# Designing a minibinder against a Nudix hydrolase domain-containing protein

A loop tryptophan followed by two prolines is the landmark of this site on the target, a Nudix hydrolase domain-containing protein. The binder is an 82-residue miniprotein with three helices. None of these binders has been made or assayed: structures and binding effects alike are predictions.

Target sequence: MAKKSAGLIMFIYKNSDLKIFLVHPGGPYFTKKDEGSWSIPKGLIEDNEDKLATAIREFEEETGLKPTGDFISLGEIIMKSGKIIYAWAFEGKENVKFIFKSNLFEMEWPPSSGKKEKFPEADKFEFFSIDEAKKKINSSQIPLIDKLINHLSHRLHVKS

Starting binder: MSKEEEVEEYQKRKKDAQKKFKKYFKELLKDIKDKDDADQWVEVFEKALDYMKKDFPDFNLADYFDNPAGIEELMEFLLEDE

The two are predicted to dock like this:
Amino acid sequence: MAKKSAGLIMFIYKNSDLKIFLVHPGGPYFTKKDEGSWSIPKGLIEDNEDKLATAIREFEEETGLKPTGDFISLGEIIMKSGKIIYAWAFEGKENVKFIFKSNLFEMEWPPSSGKKEKFPEADKFEFFSIDEAKKKINSSQIPLIDKLINHLSHRLHVKS
Amino acid sequence: MSKEEEVEEYQKRKKDAQKKFKKYFKELLKDIKDKDDADQWVEVFEKALDYMKKDFPDFNLADYFDNPAGIEELMEFLLEDE
């Protein structure tokens, strides 16, 4: 059975430049990983749970920021693991201020030690330009960025 | 191909990658001199990932194990005896 997750792209305009919010996975196996390891905030969808509601809840749980406003559907993608990700986007405030607060998880570390250690699920965040976001994000998620850009470009064409 | 068929194909590829990763990881475990030294575990893990890229050039840990449960499952599989 395929695992299903739902997530959000938060985007902002900083000095008229489009920026995308990404998070970096915590824990000792990702400490030295950068390009290709970043992700949109997301989480598993439980049976019969609304997908957008899941995405909103998981975004707040991973970041400490409650998503608001209109949500743009980005459809779905399939990760190389076979996991399906359903995604939306929303516009954050240009001057948004929040205290990044990620839930902790516990794992045995080092392996087979009997010792339990706690690590943040996401250990950092960043607002990236589109070009940088495509380098940082997991490659299976790049189509979500393209879908967002296509949606936003249609808004701009209406003006001209 | 249906979405279900595409998911199943990815899962088969994941199983193949995990089996290969386990082989590399088990061989490299012999290089750990102090199993309480977390840095040595990280070094072995990183070396195994480097070997994986020779067989799976596009292999990226985040593609398969992007949450705590997934990493825990991977480590259980890697350390499990056959």

Each design adds substitutions to the template, meaning the best binder so far, and is compared with it.

## 1. Positions 38 and 71

With methionine in place of Ala38 and phenylalanine in place of Ile71, predicted affinity decreases sharply. In the template, Ala38 of helix 2 rests against target Trp109, and Ile71 of helix 3 against target Tyr29 and Phe30. Both replacements are bulkier and may crowd these rings, but no reliable pose emerges, and neither can be blamed alone.

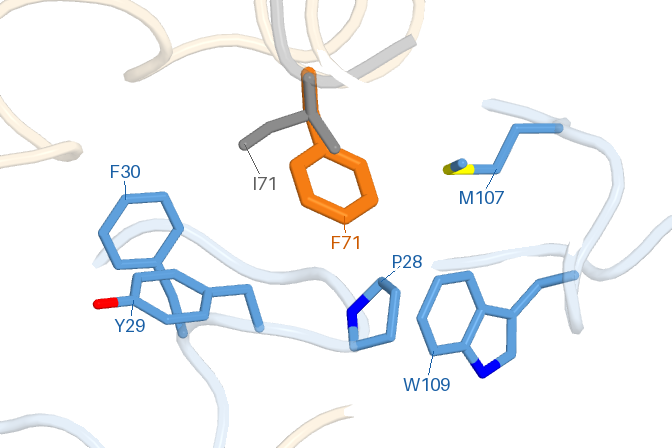
Phenylalanine in place of Ile71 near target Tyr29, Phe30 and Trp109, with the old side chain gray, the new one orange and target residues blue. Only one of the repeated predictions is pictured each time, with dashes for its possible hydrogen bonds; the discussion ignores those that don't recur across predictions.

## 2. Position 75

Phenylalanine in place of Met75 brings a large decrease in predicted affinity. The methionine, on helix 3, lies against target Tyr29, whereas the variant cannot be placed with confidence. A flexible chain may fit this spot better than a rigid ring.

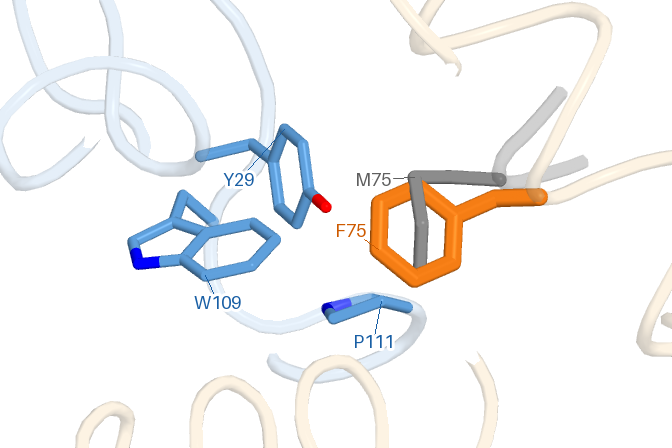
Phenylalanine in place of Met75, with target Tyr29, Trp109 and Pro111.

## 3. Positions 6 and 45

This design has serine in place of Glu6 and asparagine in place of Phe45, and predicted affinity decreases steeply. Glu6 of helix 1 normally touches target Ile78, and Phe45 of helix 2 meets target Tyr29. Smaller polar residues would cover less of these hydrophobic side chains, though the pose is too uncertain to confirm that.

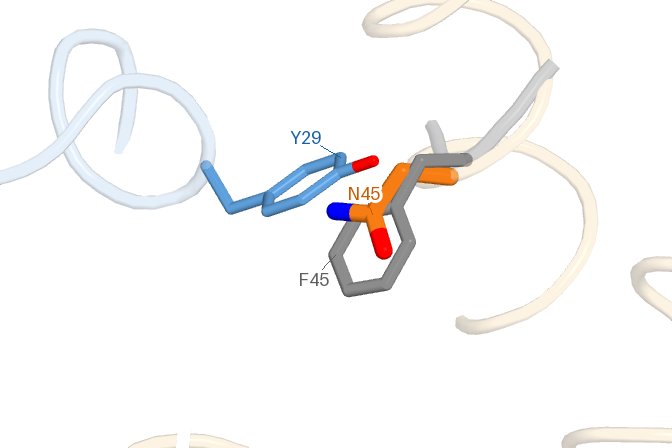
Asparagine in place of Phe45, beside target Tyr29.

## 4. Positions 41 and 62

Given glutamine in place of both Trp41 and Ala62, predicted affinity decreases greatly. Trp41 of helix 2 covers target Pro110 and Pro111. Ala62, in the loop after that helix, nestles against target Phe30 and Ser37 while its backbone hydrogen-bonds to target Asn138. There is no dependable new pose; losing the ring or overfilling the alanine's space could each be responsible.

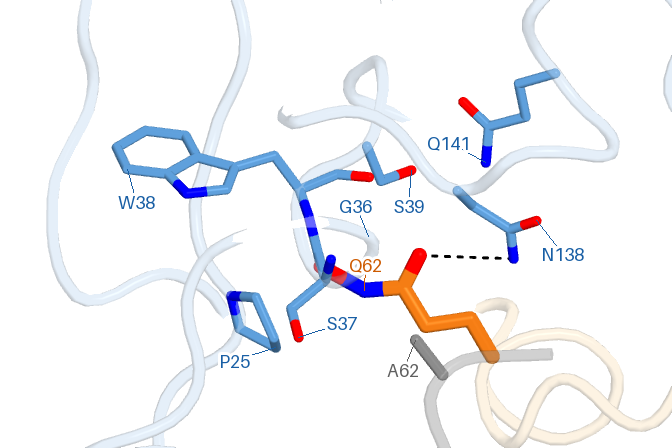
Glutamine in place of Ala62, near target Gly36, Ser37 and Asn138.

## 5. Position 38

With glycine in place of Ala38, predicted affinity increases. The alanine leans on target Trp109, while glycine only grazes Trp109 and Pro110. Elsewhere, binder Tyr64 loses target Ser81 and binder Pro68 loses target Glu121. The contacts do not explain the gain, although removing a methyl group might ease a tight fit. Gly38 joins the template.

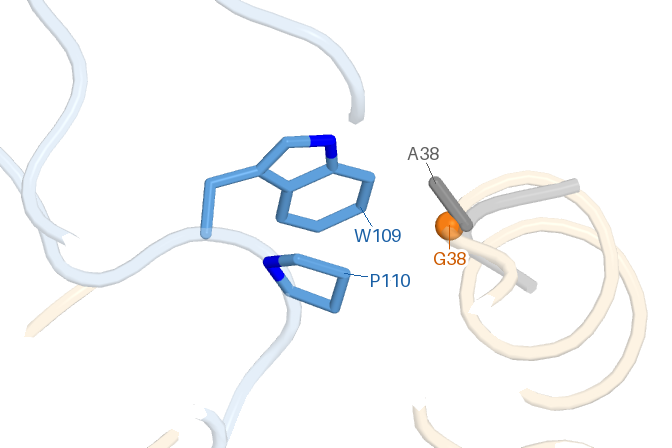
Glycine in place of Ala38, beside target Trp109 and Pro110.

## 6. Positions 63 and 64

Glutamate in place of Asp63 and leucine in place of Tyr64 decrease predicted affinity by a wide margin. In the binder's loop, Asp63 makes a salt bridge to target Lys80 and hydrogen bonds to target Ser81 and Asn138. Glutamate exchanges these for a hydrogen bond to target Ser139, and leucine gives up the tyrosine's contact with Lys80. Helix 1 also loosens from target Glu76 and Ile78. Keeping the negative charge is apparently not enough in this pairing.

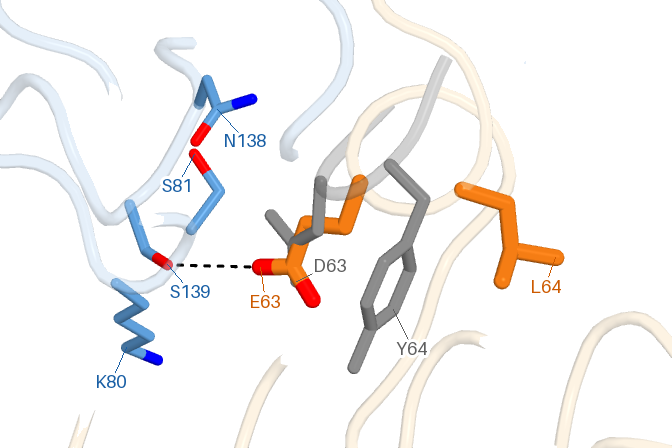
Glutamate in place of Asp63 and leucine in place of Tyr64, with target Lys80, Ser81, Asn138 and Ser139.

## 7. Position 72

Predicted affinity decreases with aspartate in place of Glu72. Both residues touch target Met107 from helix 3, so the contacts offer no explanation. Aspartate's weaker preference for helices is one possibility.

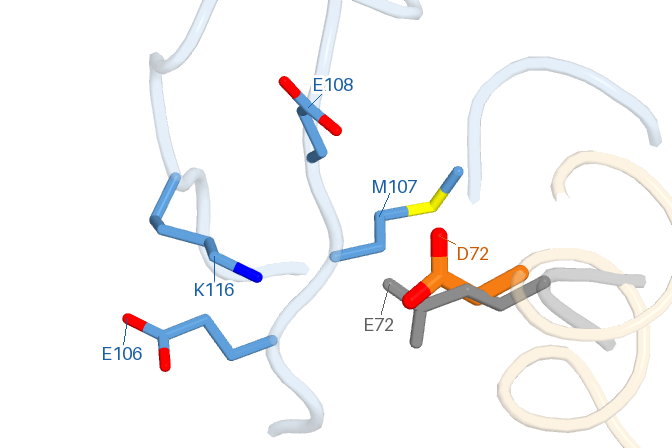
Aspartate in place of Glu72, near target Glu106, Met107 and Glu108.

## 8. Positions 71 and 79

With methionine in place of Ile71 and phenylalanine in place of Leu79, both on helix 3, the decrease in predicted affinity is large. Methionine keeps target Tyr29 but lets go of Phe30. Phenylalanine settles against target Pro111, which leucine only brushes, and binder Ala62 loses target Ser37. The missing Phe30 contact is a plausible cost, though the substitutions are not separated.

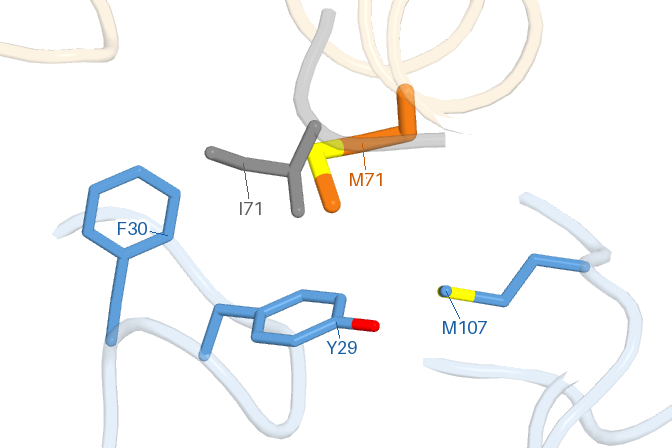
Methionine in place of Ile71, with target Tyr29, Phe30 and Met107.

## 9. Position 71

Leucine in place of Ile71 decreases predicted affinity sharply. The side chain leaves target Tyr29 and Phe30 for Pro28, Met107 and Trp109, and binder Leu61 loses Phe30 too. Since leucine and isoleucine are isomers, shape seems to matter more than size here. Isoleucine branches next to the backbone, unlike leucine, methionine or phenylalanine.

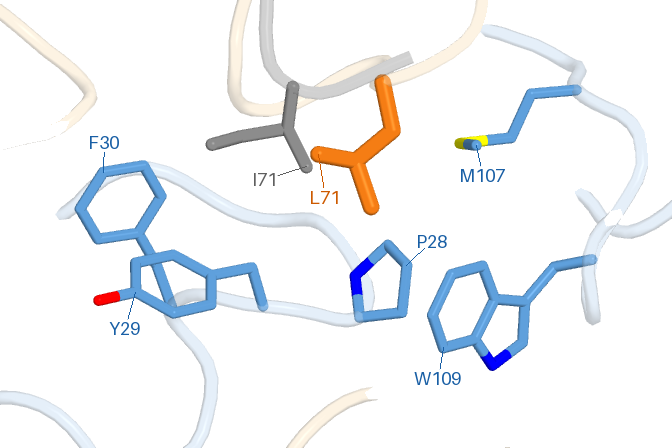
Leucine in place of Ile71, among target Pro28, Tyr29, Phe30, Met107 and Trp109.

## 10. Positions 41 and 45

Helix 2 takes tyrosine in place of Trp41 and aspartate in place of Phe45, and predicted affinity decreases heavily. The original rings contact target Pro111 and Tyr29 respectively, and the variant finds no convincing pose. A charge probably suits the face of Tyr29 poorly, but the smaller ring at 41 may contribute.

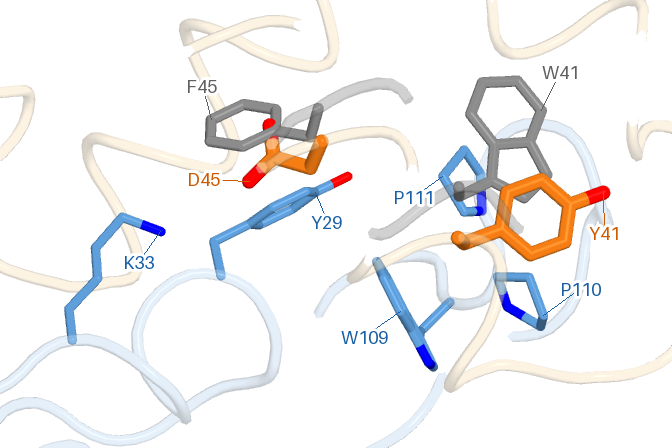
Tyrosine in place of Trp41 and aspartate in place of Phe45, with target Tyr29, Pro110 and Pro111.

## 11. Positions 11 and 31

Helix 1 takes leucine in place of Gln11 and asparagine in place of Asp31, and predicted affinity increases. Like glutamine, leucine only skims target Ser81 and Gly82, and position 31 has no lasting target contact in either form.

The larger changes lie elsewhere. Binder Tyr10 gains target Met79, and binder Asp63 trades its Lys80 salt bridge and Asn138 hydrogen bond for hydrogen bonds to the backbone of target Lys80. Binder Ala62 also loses its bond to Asn138. The benefit may be indirect, and neither substitution can claim it alone. Both enter the template.

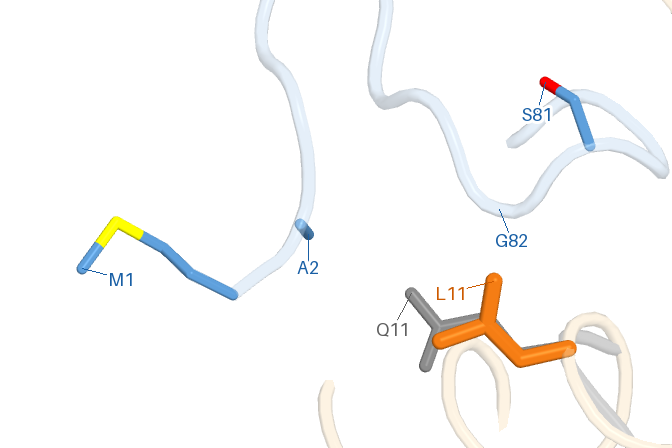
Leucine in place of Gln11, near target Ala2, Ser81 and Gly82.

## 12. Position 72

On the updated template, aspartate in place of Glu72 causes a large decrease in predicted affinity. Glutamate now has no persistent target contact, and aspartate just reaches target Met107. Farther away, binder Asp63 regains target Asn138 but loses the Lys80 backbone. As in design 7, an indirect effect through helix 3 is possible.

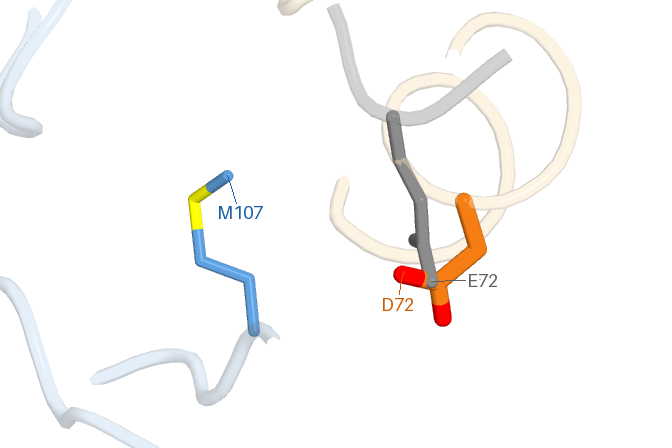
Aspartate in place of Glu72, beside target Met107.

## 13. Position 59

Predicted affinity decreases substantially with glutamine in place of Phe59. Neither residue holds a contact with the target from this loop position, yet binder Glu6 loses target Ile78, and binder Val7 loses target Ala2 and Ile84. The phenylalanine may support the binder's own fold, keeping helix 1 aligned.

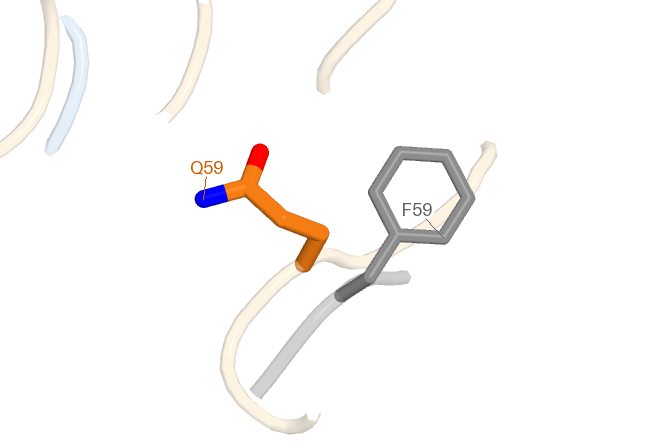
Glutamine in place of Phe59, with no target residue close enough to draw.

## 14. Position 41

With tyrosine in place of Trp41 as the only substitution, predicted affinity decreases sharply. Tryptophan contacts target Pro111, and tyrosine reaches both Pro110 and Pro111, so there is no obvious local loss. However, binder Tyr10 leaves target Met79, and binder Asp63 reverts from the Lys80 backbone to a salt bridge. The larger indole may help set how the whole binder sits.

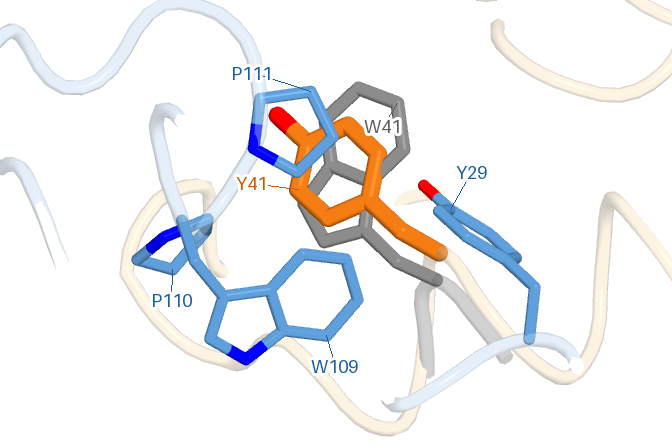
Tyrosine in place of Trp41, with target Trp109, Pro110 and Pro111.

## 15. Positions 62 and 63

Lysine in place of both Ala62 and Asp63 produces a steep decrease in predicted affinity. Position 62 loses target Phe30 and Ser37. Position 63 loses its hydrogen bonds to target Lys80, Ser81 and Ser140, merely touching Ser81, and the binder shifts. Long cationic chains probably fit poorly in this close-set region beside Lys80.

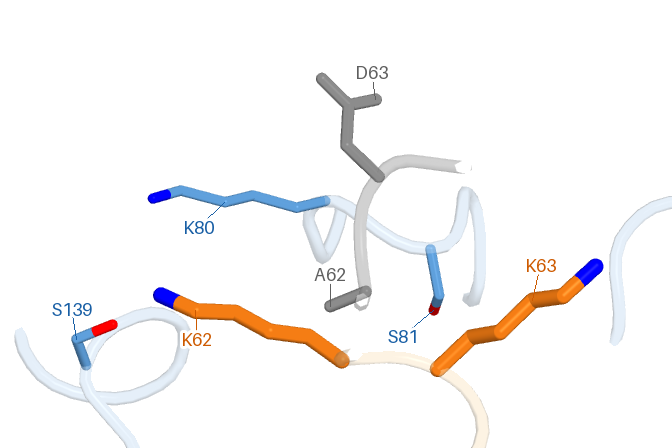
Lysine in place of Ala62 and Asp63 near target Lys80, Ser81 and Ser139, with the old binder laid onto the new pose.

## 16. Positions 41 and 75

Combining tyrosine in place of Trp41 with phenylalanine in place of Met75 decreases predicted affinity greatly. Tyrosine again meets target Pro110 and Pro111, while position 75 leaves target Tyr29 for Trp109 and Pro111. The binder moves, and helix 1 loses contacts with target Ala2, Glu76 and Ile78. Each substitution also fares badly alone, in designs 2 and 14.

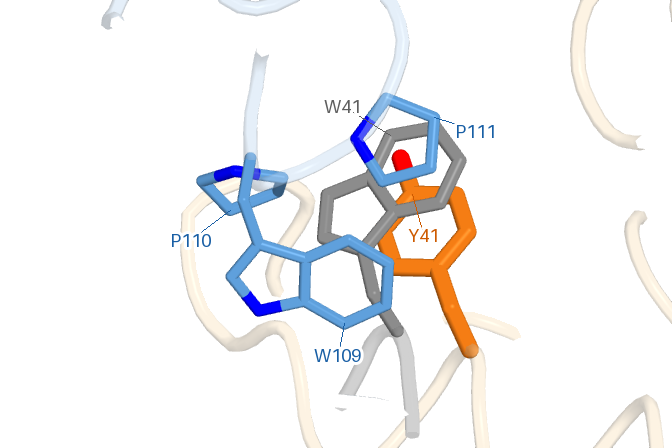
Tyrosine in place of Trp41, beside target Trp109, Pro110 and Pro111.

## 17. Positions 9 and 46

With lysine in place of Glu9 and aspartate in place of Glu46, predicted affinity is essentially unchanged. Position 9, on helix 1, has no stable target contact either way, and aspartate preserves the salt bridge from helix 2 to target Lys33. Binder Asp63 swaps its bonds to the target's Lys80 backbone for the salt bridge and Asn138, so that swap need not be costly. The template stays.

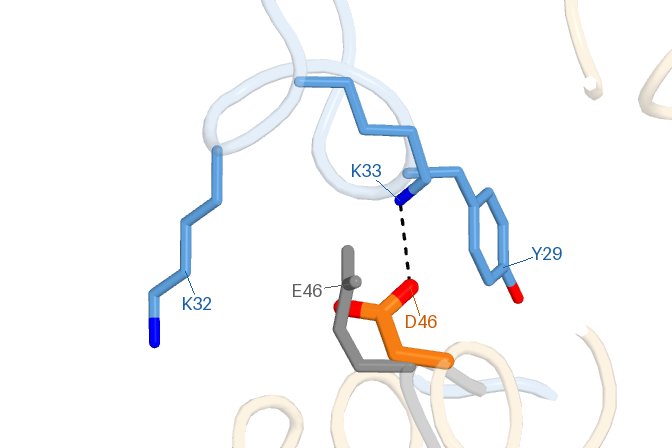
Aspartate in place of Glu46, near target Tyr29, Lys32 and Lys33.

## What this target wants from a binder

The best binder is design 11, carrying Leu11, Asn31 and Gly38. Its predicted affinity is far above that of the starting binder, and its interface is modelled with confidence.

Final binder: MSKEEEVEEYLKRKKDAQKKFKKYFKELLKNIKDKDDGDQWVEVFEKALDYMKKDFPDFNLADYFDNPAGIEELMEFLLEDE

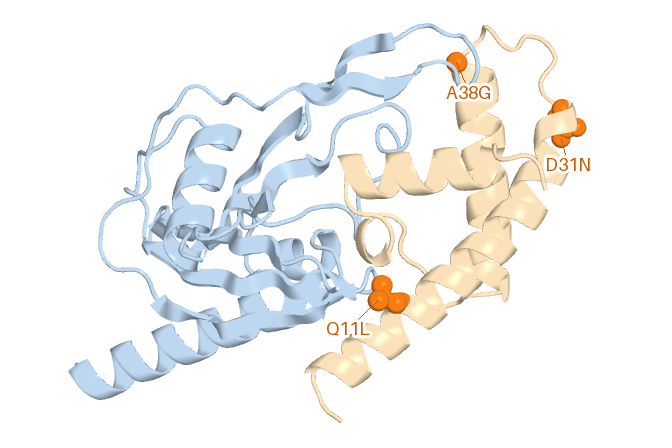
The final complex, with the target pale blue, the binder pale orange and side chains that differ from the start as orange spheres.

The predictions favor closely fitted hydrophobic residues around target Tyr29 and Phe30: Phe45, Leu61, Met75 and particularly Ile71. Beside target Trp109 and the prolines, they favor glycine at 38, with Val42 against Trp109 and tryptophan at 41 against Pro111. On helix 1, Glu6, Val7 and Tyr10 cover target Ile78.

In the binder's loop, the favored arrangement is a small Ala62, with Asp63 and Tyr64 beside target Lys80. Asp66 pairs with target Lys42 and Lys83, though it is never varied. At position 46, either acidic residue reaches target Lys33.

The predictions disfavor phenylalanine at 75, tyrosine at 41 and leucine at 71. Judging only from paired substitutions, they also disfavor polar residues at 45 and longer chains at 62 and 63. Phe59 and Glu72 are best kept despite having no steady target contact in the final complex.